Student: The target is a bacterial HTH hxlR-type domain-containing protein, with this sequence: MRVSDIAAATCSIARALGAIGDPWTLLILRELFLGQRRFEEFQAQTGMAPYLLSRRLAKLAARDIVARVPYRQRPVRYEYRLTEKGRDLHAVVVALAGWGDRWASGPEGPPLTLIHKACGQETHPVLACSACGKPVEAHDLRARIGPAMQAERRLNRERFRARTRRAARPASPDTTESAPK
The binder is a nanobody, and it starts from this sequence: DVQLVESGGGLVQPGGSLRLSCAYSGSTSSIVFVDWYRQAPGKERELVAGILVDPDLPADSTNYADSVKGRFTISRDSAKNTVYLQMNSLKPEDTAVYYCNAFLGVTSSGYDYWGQGTQVTVSS

This is the structural model for those sequences.
């Protein structure tokens, strides 16, 4: 299944994965949030072949996440800057880094320290409720699924049941399901 | 604005070869890469090969779809503002309209241009 097929789904997470859902794109975003703007620095820090890096930057530009802007005119030279839409991804990148620091870090501990400019303290961002400001943990939320997504999920279940009834498979149902994690 | 003109398509027997050309003109200093796409009847347009043409980036960086690796070669002539696709060992499944695409990215909108296409037919 291609990433573009996932992007056609009704789920906002799936749509976001269509835009940023590969490891290379997330690492490019990391560099942009660290203030890097130049192709050479992206290449040095990600190790990507130049065409593939250009292709990923083009996809981000087509989705209005980054802008390729001139910074020198003779000869014209370009850099990459986050757009307003792109800057809104900071929460995703920081949350991913936080999870990685806690569950996947090496013996040296967290490699990056965030400092909050307003208070001057070393910090880590936390989720807060937009209505009341209190911290939000996983168990503090419940979801209400909208009609379009409900319909898609119902059709997916129906298609699955139809395929399972028709298919003669030697494997048990356990072998047709991926283990989580 | 950029204009792209493809040429070199035609009818060829299986196992034969063709060389497609994509001549680009206009505001060419803004072009980052040039891609070849193809579209068979009733199918989605698919990427075939791509090459960097931006003079500030490493020259001759290329990429290929798995289905054409080892058979197709993309190249460029910067002096002529032209990208070539050498297609060897052609198969009937390579039959399609081939399109040239240039990506510029000038205004943050993901700006690109397409040629009008050239037909490649592989038939015995």
């Amino acid at each position: 299944m291609r990433v573009s097929d996932i992007a056609a789904a009704t789920c906002s997470i799936a749509r976001a994965l269509g835009a940023i859902g590969d490891p290379w794109t997330l690492l490019i975003l990391r560099e942009l949030f660290l203030g890097q703007r130049r192709f050479e620095e992206f290449q040095a820090q990600t190790g990507m072949a130049p065409y593939l890096l250009s292709r990923r930057l083009a996809k981000l530009a087509a989705r209005d996440i980054v802008a390729r802007v001139p910074y020198r005119q003779r000869p014209v030279r370009y850099e990459y800057r986050l757009t307003e839409k792109g800057r809104d991804l900071h929460a995703v990148v920081v949350a991913l880094a936080g999870w990685g620091d806690r569950w996947a870090s090496g013996p040296e501990g967290p490699p990056l320290t965030l400092i909050h400019k307003a208070c001057g303290q070393e910090t880590h961002p936390v989720l807060a409720c937009s209505a009341c400001g209190k911290p939000v943990e996983a168990h503090d939320l419940r979801a209400r699924i909208g009609p379009a997504m409900q319909a898609e999920r119902r059709l997916n279940r129906e298609r699955f049941r139809a395929r399972t009834r028709r298919a003669a498979r030697p494997a048990s149902p356990d072998t047709t399901e991926s283990a989580p994690k | 604005d950029v204009q792209l003109v493809e040429s070199g398509g035609g009818l060829v027997q299986p196992g034969g070869s063709l060389r497609l050309s994509c001549a680009y003109s206009g505001s060419t200093s803004s072009i980052v890469f040039v891609d070849w796409y193809r579209q068979a009847p009733g199918k989605e347009r698919e990427l075939v090969a791509g090459i960097l043409v931006d003079p500030d980036l490493p020259a001759d960086s290329t990429n290929y779809a798995d289905s054409v690796k080892g058979r197709f070669t993309i190249s460029r002539d910067s002096a002529k503002n032209t990208v070539y696709l050498q297609m060897n060992s052609l198969k009937p499944e390579d039959t399609a309209v081939y399109y040239c695409n240039a990506f510029l990215g000038v205004t943050s909108s993901g700006y690109d241009y397409w040629g009008q296409g050239t037909q490649v037919t592989v038939s015995s």
How does the starting design sit?

Tutor: It lies across target helices around Y51, R55 and A58, with strands around R68 and R77 at the edge. I number each chain sequentially. In CDR1, binder F33 lies against target Y51, S54, R55 and A58, while D35 hydrogen-bonds to target Y51 and forms a salt bridge with target R55. In CDR2, L52 covers target P50 and Y51, L57 covers target F39, and D54 pairs with target R68. CDR3 adds F103 against target A58. Both the poses and the binding effects here are computed estimates, which only experiments could confirm. This design is our first reference.

Student: The first candidate is S108G, in CDR3. S108 has no lasting contact with the target. Should I expect S108G to leave predicted binding intact, or change it?

Tutor: Leave it intact, according to the prediction, so the reference stays. G108 gains a backbone-to-backbone hydrogen bond with target A61, but F33 loses its contacts with target S54 and A58. Perhaps the gain and the losses offset each other.

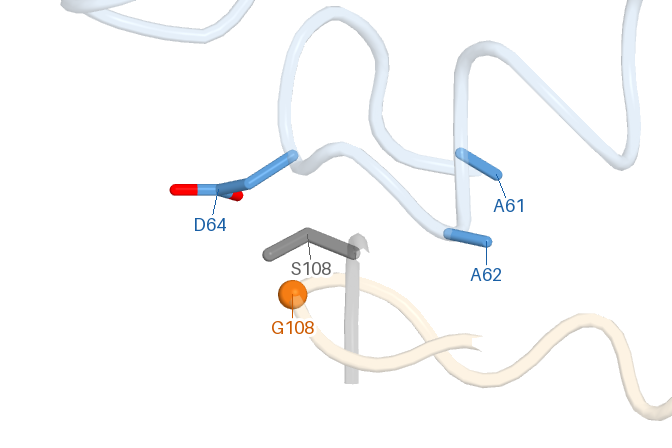
S108G, with the old binder laid onto the new pose, near target A61, A62 and D64; the old side chain is gray, the new one orange and the target's residues blue. Dashes in these pictures mark polar contacts in a single prediction; a bond that most other predictions lack is treated as absent in the text.

Student: Next is F33L/L52F/S109T. F33 and L52 make the contacts you described, and S109 in CDR3 only grazes target A61 and A62. What consequence does this have for predicted binding?

Tutor: Binding is predicted to become far weaker, so the reference stays. The model doesn't settle on a trustworthy pose, so there are no new contacts to explain the drop, and the three swaps can't be told apart.

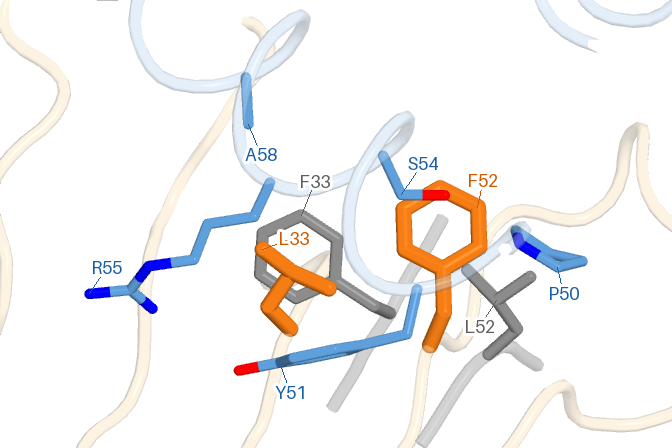
F33L and L52F, near target P50, Y51, S54, R55 and A58.

Student: Now G105F alone, in CDR3. G105 just brushes target R68. Is predicted binding lower or higher after this swap?

Tutor: Higher, and by a large predicted margin, so G105F is carried forward. F105 now lies against target A61 and R68, and framework residue L47 gains contact with target R55. The likely reason is size and greasiness: a large aromatic ring covers surface that glycine leaves bare.

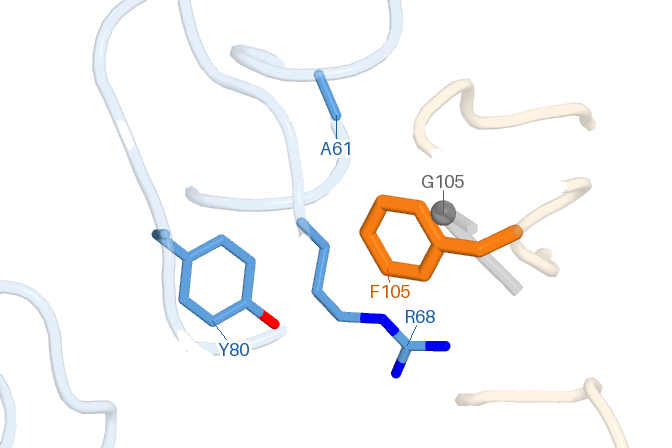
G105F, near target A61, R68 and Y80.

Student: From that reference, take G50A/I51Y/F105L. In CDR2, binder G50 and I51 each skim target Y51; F105 covers target A61 and R68. Is this variant predicted to bind weaker than the reference, or stronger?

Tutor: Weaker, by prediction, and by a lot; the reference stays. The pose shifts. A50 settles against target Y51, the new binder tyrosine at 51 finds no lasting partner, and L105 touches target A61 and A62 but no longer R68. D35 also loses its hydrogen bond to target Y51, though D54 gains one to target S54. Losing the aromatic ring at 105 may contribute, but the swaps came together.

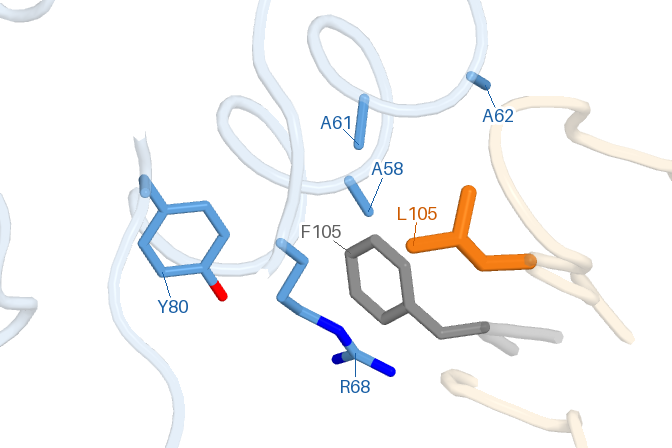
F105L, near target A58, A61, A62, R68 and Y80.

Student: Then D35E/P58V/F105Q. D35 holds target Y51 and R55, P58 in CDR2 rests on target P50, and F105 is as before. Is this predicted to weaken or strengthen the grip?

Tutor: It weakens it, the prediction says, and the reference stays. E35 keeps both the hydrogen bond to target Y51 and the salt bridge with target R55. V58 loses its target contact, and Q105 reaches only target A61. The pose also shifts, and F33 gives up target S54 and A58. A smaller, polar side chain at 105 probably covers less greasy surface, though no single swap can be blamed.

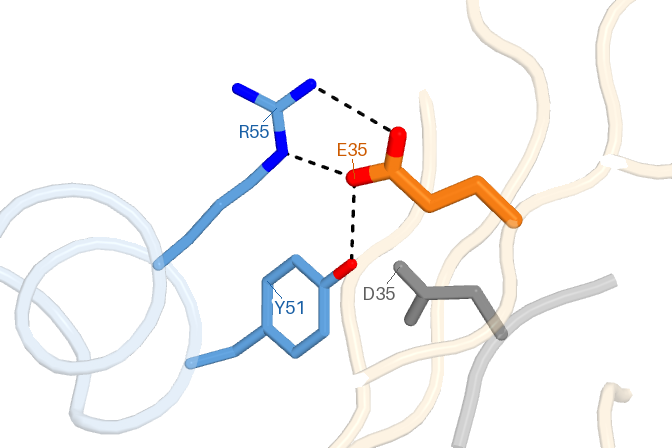
D35E, near target Y51 and R55.

Student: What about L52N/D56N/P58E, all in CDR2? L52 and P58 rest on target P50, while D56 only grazes target V76. Should I expect predicted binding to stay intact, or change?

Tutor: Change, for the worse, by prediction; the reference stays. N56 does well on paper, touching target F39 and Y78 and hydrogen-bonding to the backbone of Y78. But N52 moves from target P50 to Y51, E58 has no lasting contact, and F33 loses target Y51 and S54. One possible reason is that polar side chains replace greasy ones beside target P50.

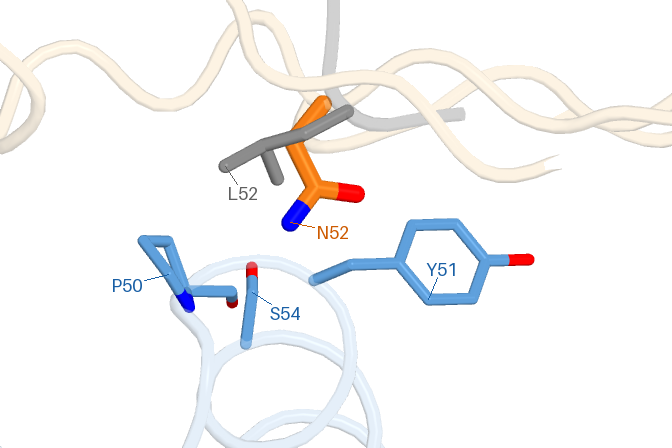
L52N, near target P50, Y51 and S54.

Student: Next comes F33I/D56S/S108G. F33 covers target Y51, S54, R55 and A58; D56 grazes target V76, and S108 grazes target A67 and R68. What consequence does this have for predicted binding?

Tutor: Binding is predicted to become much stronger, so all three swaps are carried forward. I33 keeps target Y51, S54 and R55 but drops A58. S56 touches target V76 and Y78, and G108 forms the backbone hydrogen bond with target A61. In the shifted pose, F105 adds target L57 and A58, while Y37 loses its hydrogen bond to target R55. The wider greasy contact of F105 may be what helps. S108G alone made little predicted difference in the starting design, but that doesn't settle its share here.

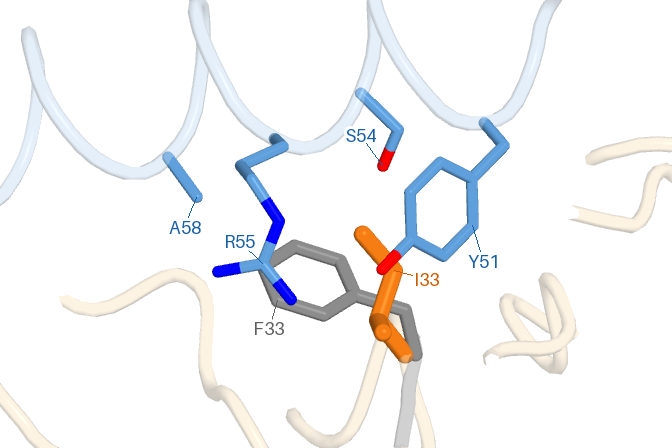
F33I, near target Y51, S54, R55 and A58.

Student: Now L52A/L57G/S109F. Binder L52 rests on target P50, binder L57 covers target F39, and S109 shares a backbone-to-backbone hydrogen bond with target A62. Is predicted binding lower or higher?

Tutor: Lower, by a large predicted margin; the reference stays. A52 touches target Y51 instead of P50, G57 touches nothing lasting, and F109 only skims target D64, without the old hydrogen bond. The pose shifts, and F105 loses target L57. Trimming two greasy CDR2 side chains plausibly costs contact, but F109 may share the blame.

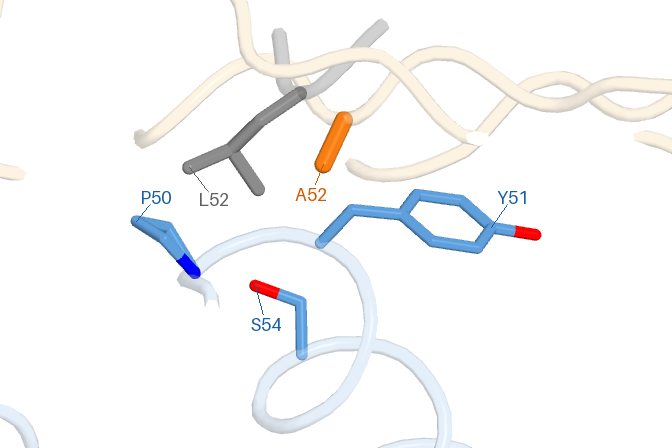
L52A, near target P50, Y51 and S54.

Student: Next, F103I/S109G/Y111F, all in CDR3. F103 lies against target A58 and K59, S109 has its hydrogen bond to target A62, and Y111 has no lasting contact. Is this variant expected to bind weaker than the reference, or stronger?

Tutor: Stronger, by a plain predicted margin, so these swaps are carried forward. I103 moves to target R55, and G109 only brushes target A62. F111 now covers target A58, K59 and A62, and F105 adds target V66. Phenylalanine lacks tyrosine's polar hydroxyl, which may suit the alanines, but the three swaps aren't separated.

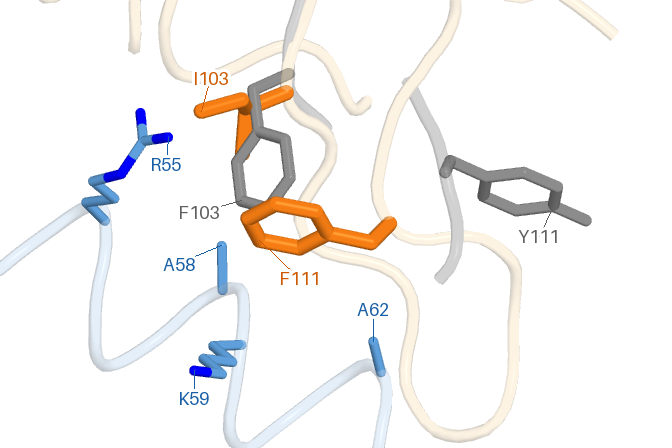
F103I and Y111F, near target R55, A58, K59 and A62.

Student: Then P55Y/S56W/G108L. P55 skims target P75, V76 and R77. S56 touches target V76 and Y78, with a backbone hydrogen bond to R77, and G108 has its backbone bond to target A61. Is this predicted to weaken or strengthen the grip?

Tutor: It weakens it greatly, by prediction, and the reference stays. W56 does spread over target R77, Y78 and Y80, but Y55 gains little and L108 has no lasting contact. F105 loses target V66 and A67, and T107 loses its hydrogen bond to the backbone of V66. The added bulk may disturb the CDR3 contacts, though which swap matters most is unclear.

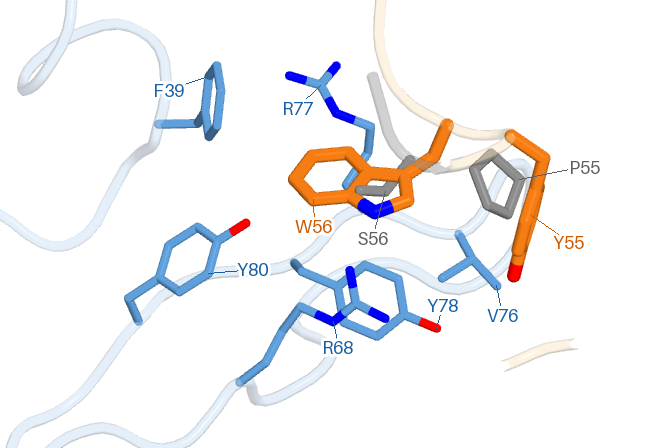
S56W and P55Y, near target F39, R68, V76, R77, Y78 and Y80.

Student: What about D35W/G50M/G108K? D35 holds target Y51 and R55, G50 skims target Y51, and G108 bonds to target A61. Should I expect predicted binding to stay intact, or change?

Tutor: Change, for the worse, and by a large predicted margin; the reference stays. No reliable pose emerges, so contacts can't explain the loss. One likely factor is charge: tryptophan can't form D35's salt bridge with target R55.

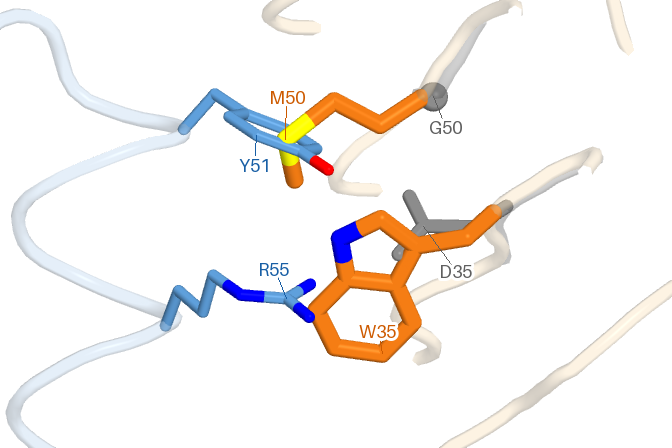
D35W and G50M, with the variant laid onto the earlier design's pose, near target Y51 and R55.

Student: Now L52V alone. L52 rests on target P50. What consequence does it have for predicted binding?

Tutor: None to speak of; predicted binding is about the same, and the reference stays. V52 touches target Y51 rather than P50, D35 adds contact with Y51, and S61 loses some. Both side chains are greasy, which may be why the swap is tolerated.

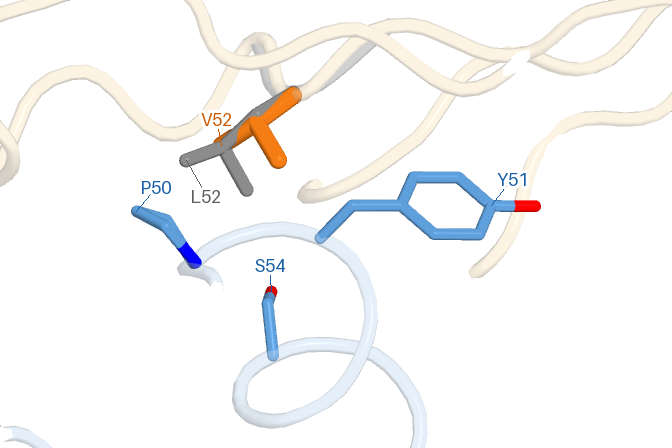
L52V, near target P50, Y51 and S54.

Student: And D54A, also in CDR2? D54 forms a salt bridge with target R68. Is predicted binding lower or higher?

Tutor: Neither; it is predicted to be essentially the same, so the reference stays. A54 touches nothing lasting and the salt bridge is gone. However, L52 gains target Y51, and P58 gains target F39 and P50. That extra greasy contact may make up for the lost charge pair.

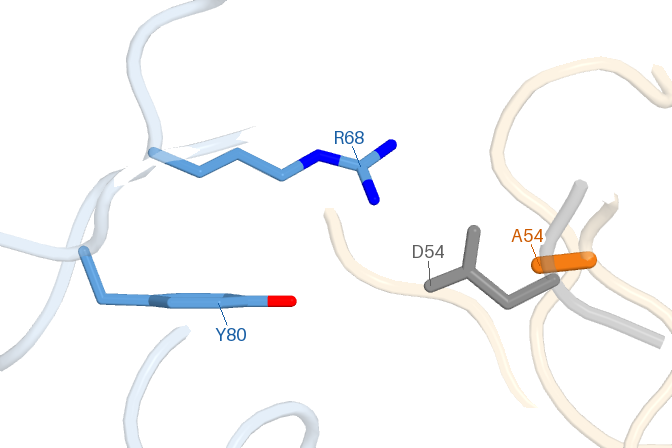
D54A, near target R68 and Y80.

Student: Next, L104R in CDR3. L104 only skims target A58. Is this variant predicted to bind weaker than the reference, or stronger?

Tutor: Probably neither; the two are predicted to be roughly equal, and the reference stays. R104 skims target A58 just as lightly. With so little contact either way, the change in size and charge probably has little to act on.

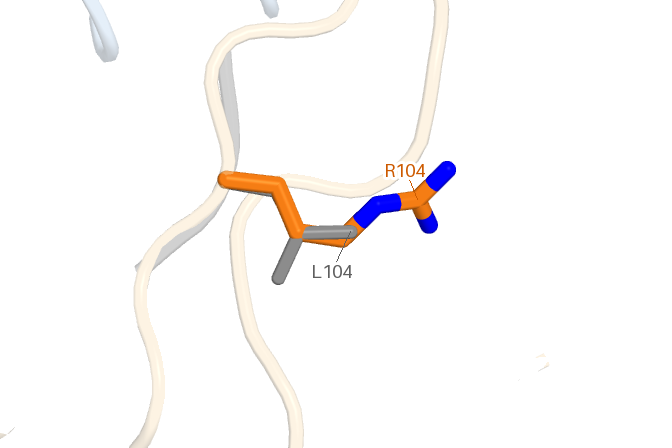
L104R, with no target residue close enough to be drawn.

Student: Then S56D/F105G/F111Y. S56 touches target V76 and Y78, with its backbone bonded to R77. F105 spans target L57, A58, A61, V66, A67, R68 and Y80, and F111 covers target A58, K59 and A62. Is this predicted to weaken or strengthen the grip?

Tutor: It weakens it, the prediction says, and the reference stays. D56 gains a salt bridge with target R77 and a hydrogen bond to the backbone of Y78. But G105 only brushes target A61 and R68, and Y111 keeps only target A62. The lost aromatic cover at 105 probably outweighs the new charge pair, although the swaps came together.

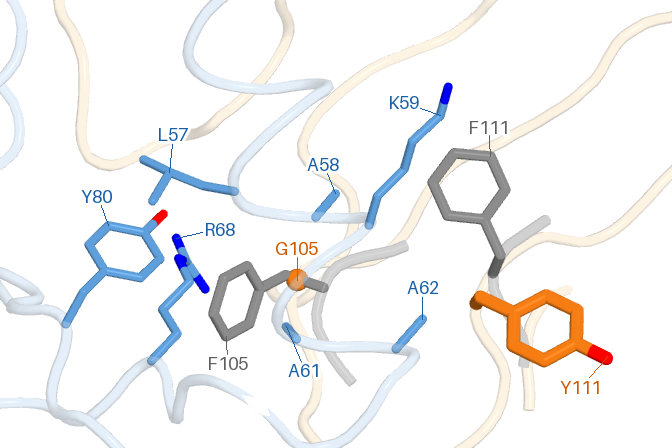
F105G and F111Y, near target L57, A58, K59, A61, A62, R68 and Y80.

Student: Now I103V alone. I103 lies against target R55. Should I expect predicted binding to stay intact, or change?

Tutor: Stay intact, by prediction, so the reference stands. V103 only grazes target R55 and A58, but F111 picks up contact with R55. That may compensate for the smaller side chain.

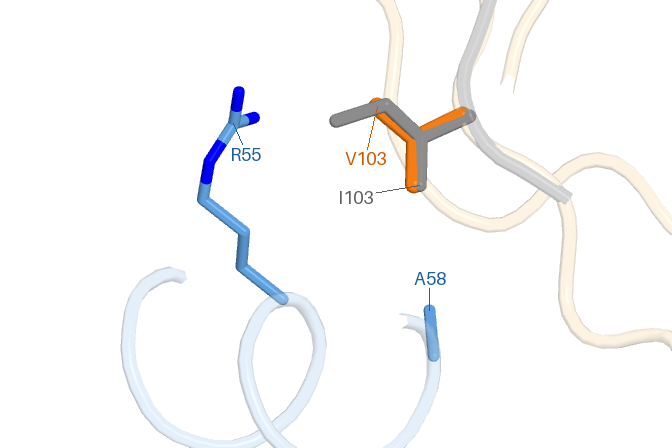
I103V, near target R55 and A58.

Student: So which design ends up best?

Tutor: The one carrying F33I/D56S/F103I/G105F/S108G/S109G/Y111F, predicted to bind far better than the start. Its sequence is DVQLVESGGGLVQPGGSLRLSCAYSGSTSSIVIVDWYRQAPGKERELVAGILVDPSLPADSTNYADSVKGRFTISRDSAKNTVYLQMNSLKPEDTAVYYCNAILFVTGGGFDYWGQGTQVTVSS

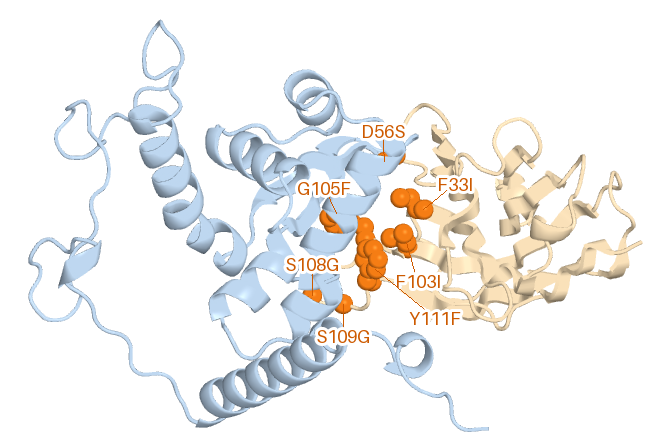
The whole final complex, with the target pale blue, the binder pale orange, and the side chains that differ from the start as orange spheres.

Student: What does this target want from a binder, then?

Tutor: Above all, the predictions favor a large aromatic side chain at 105, over target A58, A61, V66 and A67. G105F is the one predicted gain seen with a single swap, and leucine, glutamine and glycine there all appear in groups predicted to be weaker. Phenylalanine at 111 looks useful beside target A58 and A62, though it was only tested in company.

At 35, keep an acid facing target R55. Aspartate is the safest choice, since glutamate keeps the contacts but came in a group with weaker predicted binding. Position 33 wants a greasy side chain against target Y51 and R55; isoleucine is in the best design, while leucine appeared only in a group that fared far worse. Position 52 also favors a greasy residue: valine matches leucine, but alanine, asparagine and even phenylalanine came in losing groups. Leucine at 57 covers target F39 and is worth keeping.

At 56, small serine sits well by target V76 and Y78; extra contacts from asparagine, aspartate or tryptophan never came with a predicted gain. Glycine at 108 allows the backbone bond to target A61, while leucine and lysine there came in groups predicted to be much weaker. Positions 54, 103 and 104 tolerated the single swaps tried.

So the predictions favor keeping the greasy cover and the acid at 35, and not crowding 56 and 108. And don't simply count new contacts: several candidates with weaker predicted binding gained some while losing others.